The target is an autotransporter outer membrane beta-barrel domain-containing protein from Escherichia.

Target sequence: NDSLGTGTVNTAGTLILGNAGAPVMLASSQVNITENGTLSGYGGVAGNVTNSGTLDLRADAPGNVLTVGGNYTGNNGTLLMNTVLGDDSSVTDKLVIKGDASGQTRVAVTNAGGTGAQTLNGIELIHVDGNADSAEFVQAGRIAAGAYDYRLGRGQGSNSGNWYLTSGKNTPDPEPTPTPDPGSKPEPAPGAYDNDLRPQA

Starting nanobody, numbered sequentially along the chain: EVKLVESGGGLVQPGGSLRLSCAASGSISSLFFVGWYRQTPGKQRDLVADISSNGNTLYGDSVKGRFTISRDNTKNTVYLQMNSLKPEDTAVYYCYGFKSSDDEYWGQGTQVTVSS

Computed backbone of the complex, before any changes:
């Protein structure tokens, strides 16, 4: 189901854009993915996206690039992606946001047959052309392949508005530090990666 | 701030059931997601299940179909119903809550042992 016209679209269920051979750029100025809704498929949205439900980039094969032409707002929604977990050149689904990004989005990455490798700069999963200072893309669960664990985090320097998977060799996680009684400062347990993908880092 | 306290762990035979509870001292409705991780000594933590503020759930592959996560915002409690338990489910189960980039909360853990 390719186009629903212009203006605002609220997903009531699953909205699928185009197909692999015929991606669709939905002309809508605003797409609201509702709590029980899913947006998936190929192409993108010309306008803004607010994600309160599921943005599912997983397609027939990894490497799907879905574009938001305007701003992306995470309203506690979920982003589902496939990645062939390897080094920096890994094939991966990617979200491209031409405007600003804000809000919180839970990101679940499934390994699409990768065997794991050490990254240098990381595998870019989310690219934001505009301002992303108020956005959080939060890793859901453990991402691993072979001897490597992967963490989702912002890039460095001029890439700090984009999000990458970076790898490190599998190591035991530190045991969690329980949240102290009220009035105490929590001390989170850092990961073993170059970037800490946990929200408090 | 939110303090998380687990209960319901224990020893159970293979094929049995347990229900874990995670009681929060603050409002769990303020958390983006809350759920359960498990860890055996010397290993990585694995996601067991979590539930987001808008009700979306995620499950680890090894527990799908056997475990069910739920929450009761009025009781500030998250539940993990664990059915068809296997020896591989033996671990310390930690309640985990995430509110924002600087607000992550862990419980003390509760031991689950699945053994004849």

All structures and binding effects described here are inferred by computation, not observed in experiments.

Trial 1 makes the replacement T57Y in the binder's CDR2, where the threonine only grazes target R106. Predicted affinity is about the same, and the starting design remains the baseline. The tyrosine also just brushes R106, so its ring seems to add no useful surface.

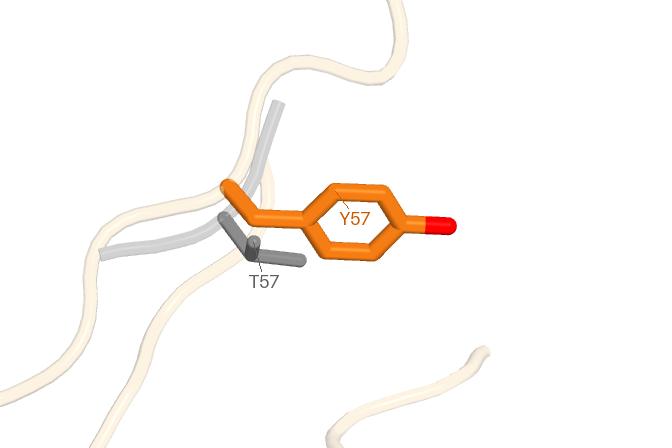
T57Y, with the old side chain gray and the new one orange; target residues, blue in these close-ups, are too distant to be drawn here. These views use one predicted model apiece and draw its polar contacts as dashes; the text counts only contacts that most of the models share.

Trial 2 tests D102E in CDR3, at an aspartate with no lasting contact with the target. The replacement is predicted to be harmless but no help, and is not kept. Glutamate carries the same charge farther out and still finds no steady partner.

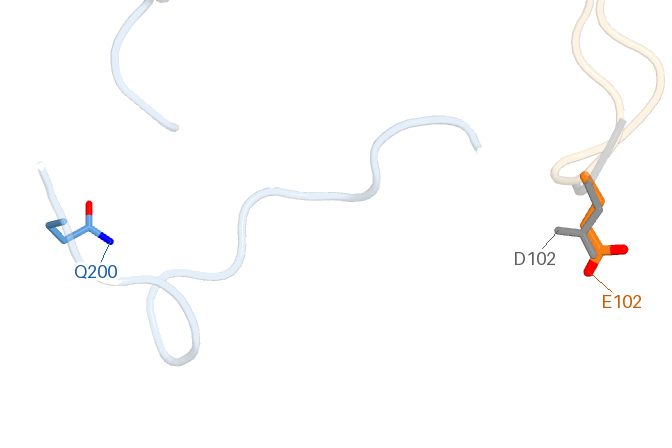
D102E, shown with target Q200.

In trial 3, S52D replaces a CDR2 serine lying at the edge of contact with target N76 and R106. The predicted effect is positive, and this design becomes the baseline. The aspartate rests against R106 and forms a salt bridge with it. Binder D50 already pairs with that arginine, and the added negative charge beside it probably explains the gain.

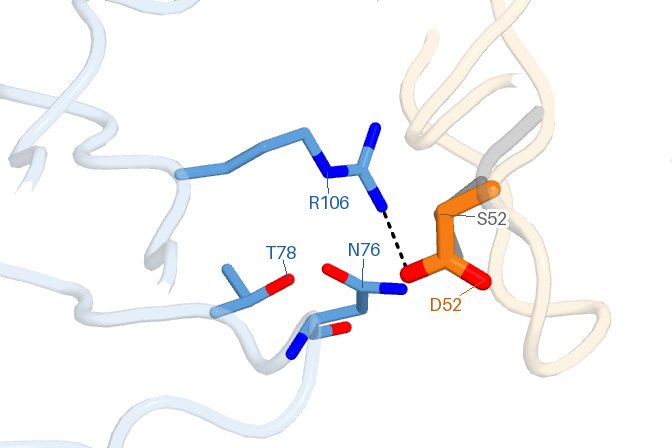
S52D, shown with target N76, T78 and R106.

Trial 4 introduces F98R in CDR3, where the phenylalanine lies against target V138. Predicted affinity is higher, and R98 is carried forward. The arginine, whose long stem can cover a nonpolar group, keeps the V138 contact while the binder shifts. Binder F32 now reaches V138, F33 meets target A140, and framework Y37 hydrogen-bonds to the backbone of target G141. Binder K43, K99 and S101 give up hydrogen bonds to target D173, Q104 and E136, respectively. The benefit may come from this reseating along target residues 138 to 141.

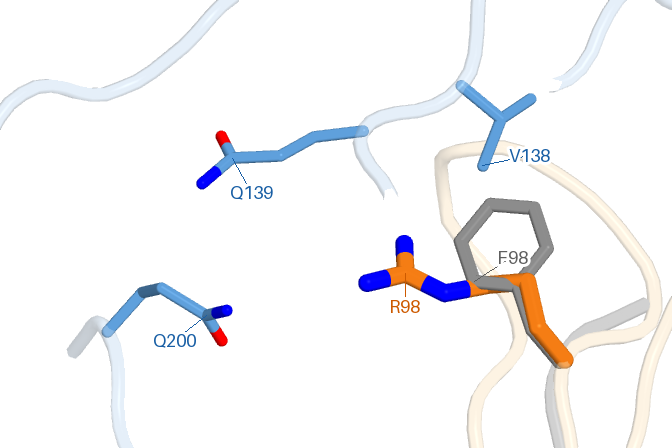
F98R, with the old binder laid onto the new pose, shown with target V138, Q139 and Q200.

Trial 5 combines F32L, D52S and N56Q. In CDR1, F32 touches target N76, Q104, T105, R106 and V138. In CDR2, D52 has its salt bridge with R106 and by now a hydrogen bond to target T78, while N56 bonds to the backbone of target E35 and, through its own backbone, to R106. The combination is favored by the calculation and becomes the baseline.

L32 keeps the phenylalanine's partners except T105, and the restored serine touches R106 without a salt bridge. The longer Q56 retains the asparagine's bonds, lies against target G53, and adds hydrogen bonds to T78 and the backbone of target S52. Elsewhere, binder N54 settles against target N76, L58 reaches target A108, and R98 bonds to the backbone of target Q139, while R45 loses some contact with D173. The glutamine's wider network may offset the lost salt bridge, but no single replacement can be credited.

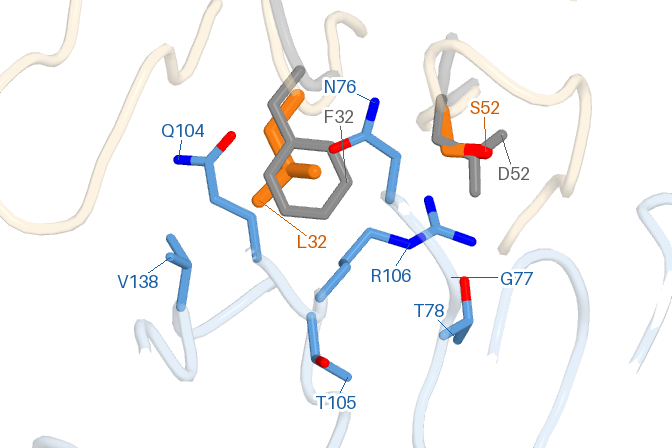
F32L and D52S, shown with target N76, G77, T78, Q104, T105, R106 and V138.

Trial 6 places S52W at the binder serine that rests against target R106. Predicted affinity is far lower, and the baseline stands. The variant cannot be placed on the target with confidence. Since serine and aspartate both fit here, the likely problem is too little room for an indole ring.

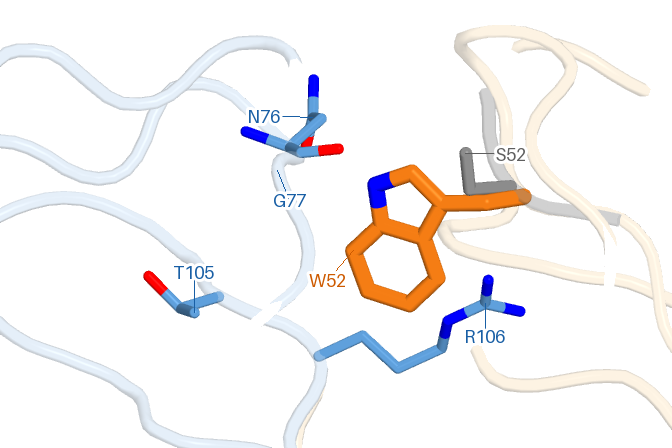
S52W, shown with target N76, G77, T105 and R106.

Trial 7 brings together I51Q, Q56W and L58Y in CDR2. I51 only skims target R106, Q56 holds its network with target E35, S52, G53, T78 and R106, and L58 lies against R106 and A108. The set is strongly disfavored by the calculation and is dropped. No reliable binding arrangement emerges. Losing the glutamine's amide or crowding R106 with larger rings could be responsible, though the effects cannot be separated.

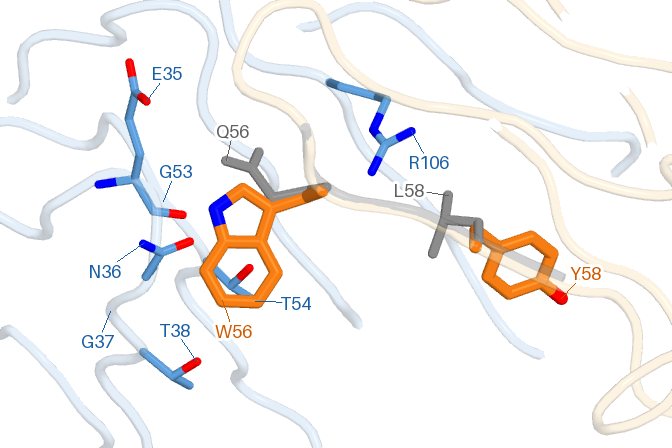
Q56W and L58Y, laid onto the earlier design's pose, shown with target E35, N36, G37, T38, G53, T54 and R106.

Trial 8 tries D102P at the CDR3 aspartate that has no steady target partner. This is predicted to be harmful and is not kept. Proline makes no lasting contact either, but the binder shifts and R98 loses its bond to the backbone of target Q139. Glutamate was tolerated here, so proline's constraint on the loop backbone is a plausible cause.

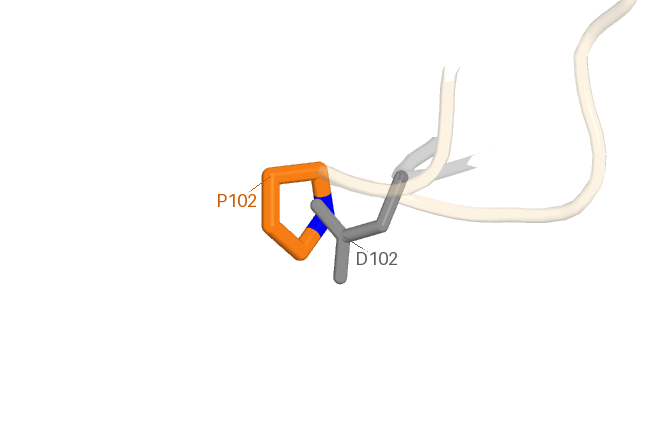
D102P, with no target residue close enough to be drawn.

In trial 9, Q56S shortens the binder side chain that reaches target E35, S52, G53 and T78. The predicted effect is strongly negative, so Q56 stays. Serine keeps the backbone bond to target R106 and bonds to it through its hydroxyl too, but loses all the other partners. Binder L32 also parts from R106, and L58 from A108. Serine appears too short to span this polar patch.

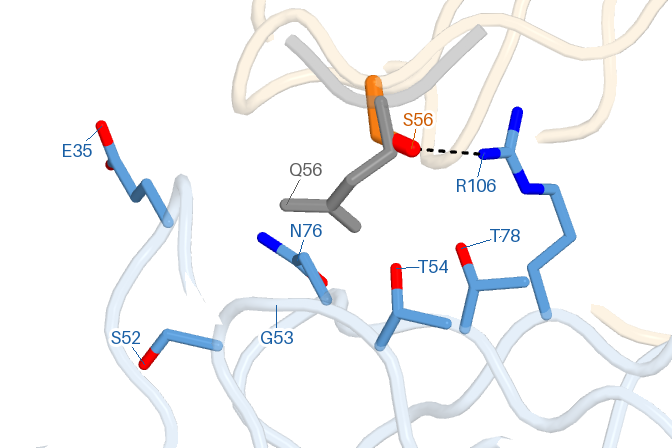
Q56S, shown with target E35, S52, G53, T54, N76, T78 and R106.

Trial 10 groups N54L in CDR2 with S101P and E104Y in CDR3. N54 touches target E35 and N76 and hydrogen-bonds to the backbone of target S52, N75 and N76. S101 bonds through its backbone to target E136, and E104 has no steady contact. Predicted affinity is much lower, and none of the replacements is kept. The modelled complex is too uncertain to read for contacts. Leucine cannot make side-chain hydrogen bonds and proline lacks a backbone NH, so either could undo an anchor, but the blame cannot be assigned.

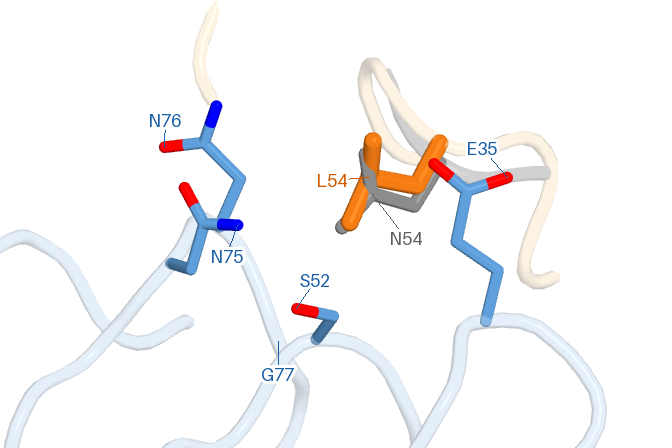
N54L, laid onto the earlier design's pose, shown with target E35, S52, N75, N76 and G77.

Trial 11 makes the replacement D50V, at the CDR2 aspartate that forms a salt bridge with target R106. It is predicted to be very harmful, and D50 is retained. The calculation finds no dependable placement for this binder. Valine would leave R106 without its charged partner among the surrounding binder side chains, which suggests that the salt bridge is central to the interface.

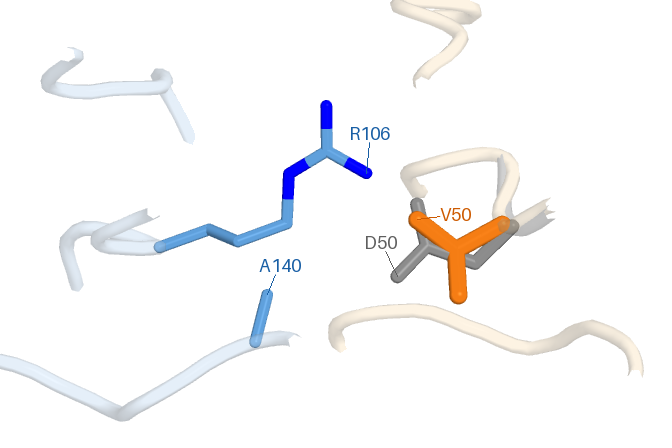
D50V, laid onto the earlier design's pose, shown with target R106 and A140.

Trial 12 tests N54S alone, at the asparagine that touches target E35 and N76 and bonds to the backbone of target S52, N75 and N76. The calculation strongly disfavors it, leaving the baseline unchanged. Serine keeps the E35 contact and the bonds to S52 and N76, but loses the N75 bond and the close fit against N76. The binder shifts, bringing framework Y94 against target P176. Polarity alone seems insufficient here, and the amide's reach and shape probably matter.

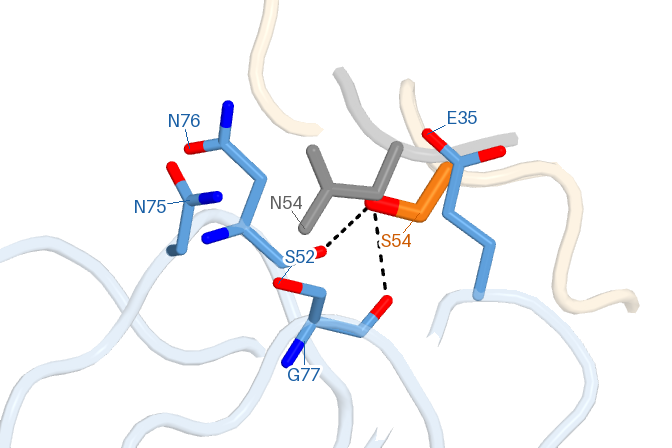
N54S, shown with target E35, S52, N75, N76 and G77.

Trial 13 applies E104I to a CDR3 glutamate that holds no lasting target contact. Predicted affinity is lower, so the glutamate remains. Isoleucine finds no partner either. The binder moves, Y94 meets target P176, and S101 loses its backbone bond to target E136. The branched, nonpolar side chain may alter how the loop sits, an indirect effect that the contacts do not establish.

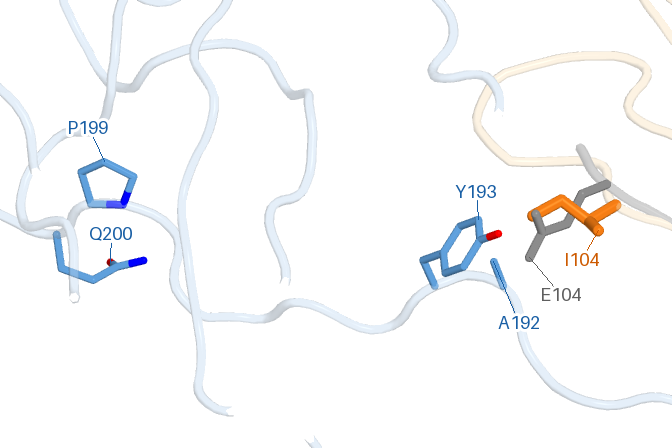
E104I, shown with target A192, Y193, P199 and Q200.

Trial 14 puts Q56K at the binder glutamine whose side chain engages target E35, S52, G53 and T78. The predicted effect is negative and large, and the lysine is not adopted. Only the backbone bond to R106 survives at this position. As the binder shifts, framework Q44 loses its hydrogen bond to target R142 and Y94 touches P176. Lysine is long enough but forms no salt bridge with E35. Together with the serine result, this suggests a need for both reach and a group able to donate and accept hydrogen bonds.

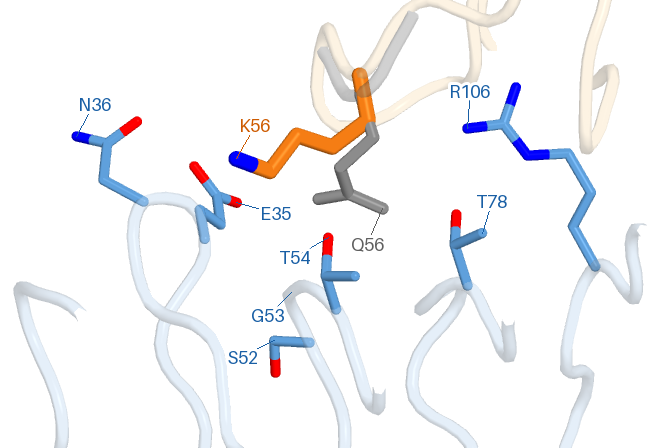
Q56K, shown with target E35, N36, S52, G53, T54, T78 and R106.

In trial 15, S53Y replaces a CDR2 serine in faint contact with target N76. The replacement is predicted to be highly harmful and is discarded. Tyrosine does lie against N76, but the binder is displaced. N54 loses its fit against N76 and its bond to the N75 backbone, and Q56 loses its bond to the E35 backbone. The ring seems to gain its contact at the expense of more valuable neighbors.

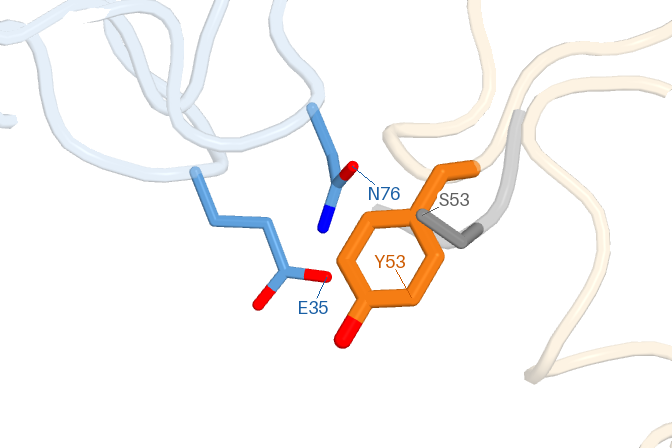
S53Y, shown with target E35 and N76.

Trial 16 makes K99F in CDR3, where the lysine's backbone again hydrogen-bonds to target Q104 in this baseline. Predicted affinity is lower, and K99 stays. Phenylalanine preserves that bond and adds nothing, so the contacts do not explain the decline.

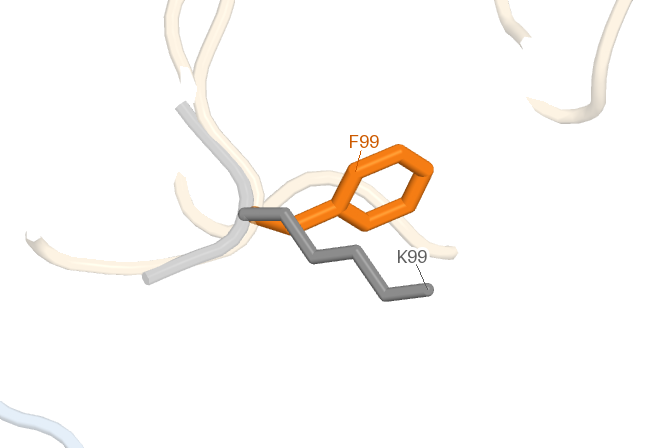
K99F, with no target residue close enough to be drawn.

Trial 17 combines Q56H, S100H and S101L. Binder Q56 engages target E35, S52, G53, T78 and R106, S100 lightly brushes target Q104, E136 and V138, and S101 bonds through its backbone to E136. The combination is disfavored by the calculation and is not carried forward. H100 gains hydrogen bonds to Q104 and E136, and L101 keeps the backbone bond while nestling against E136, V138 and target W163. H56 holds E35, G53 and R106 but loses S52 and T78, and the shifted binder gives up the bonds from Q44 to target R142 and from R98 to target Q139. These losses may outweigh the new CDR3 contacts, though no replacement is isolated.

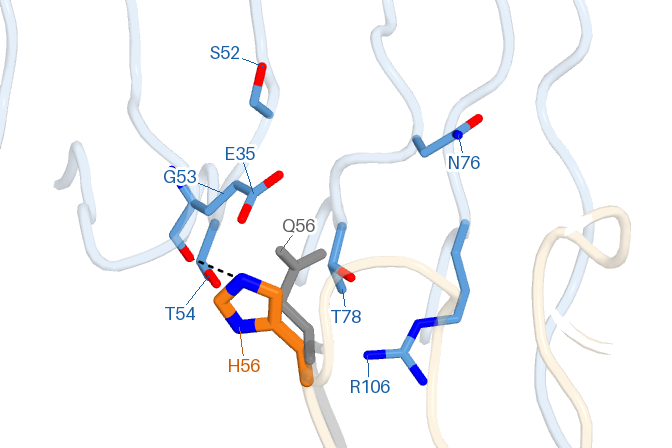
Q56H, shown with target E35, S52, G53, T54, N76, T78 and R106.

The best design overall is the one from trial 5, which differs from the start by F32L, N56Q and F98R. Its predicted affinity is far higher than the starting design's, and its interface is modelled with confidence.

Its sequence is: EVKLVESGGGLVQPGGSLRLSCAASGSISSLLFVGWYRQTPGKQRDLVADISSNGQTLYGDSVKGRFTISRDNTKNTVYLQMNSLKPEDTAVYYCYGRKSSDDEYWGQGTQVTVSS

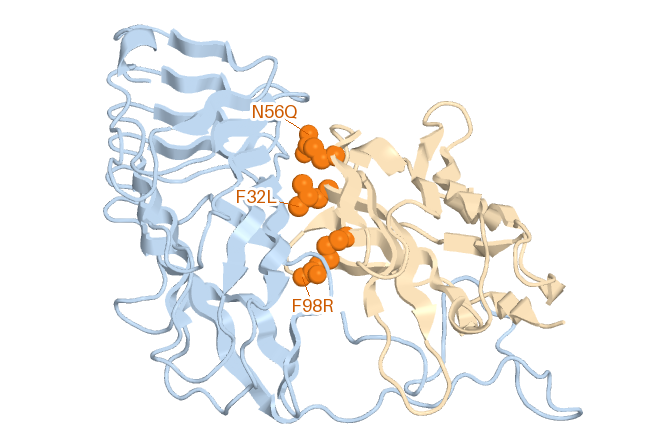
The whole final complex, with the target pale blue, the binder pale orange and the side chains that differ from the start as orange spheres.

The predictions favor a binder that surrounds target R106, with an acidic residue at binder position 50, a small serine or aspartate at 52, and nonpolar contact from L32, F33 and L58. For the polar patch formed by target E35, S52, G53, N75, N76 and T78, they favor amides, asparagine at binder 54 and glutamine at 56, with a small serine at 53. Along target V138 to G141, they prefer arginine to phenylalanine at binder 98, with support from F33, Y37 and L47. The modelled interface also uses backbone bonds from binder K99 and S101 to target Q104 and E136, and framework contacts with target R142 and D173 to P176, including a salt bridge from binder D46 to R142.

The calculations argue against large rings at binder 52 and 53, removing the charge at 50, serine at 54 or 56, and lysine at 56. They also disfavor phenylalanine at 99, proline at 102 and isoleucine at 104, even though these CDR3 side chains have no steady grip on the target. Added contacts are not predicted to pay when they come with the loss of the CDR2 hydrogen bonds already in place.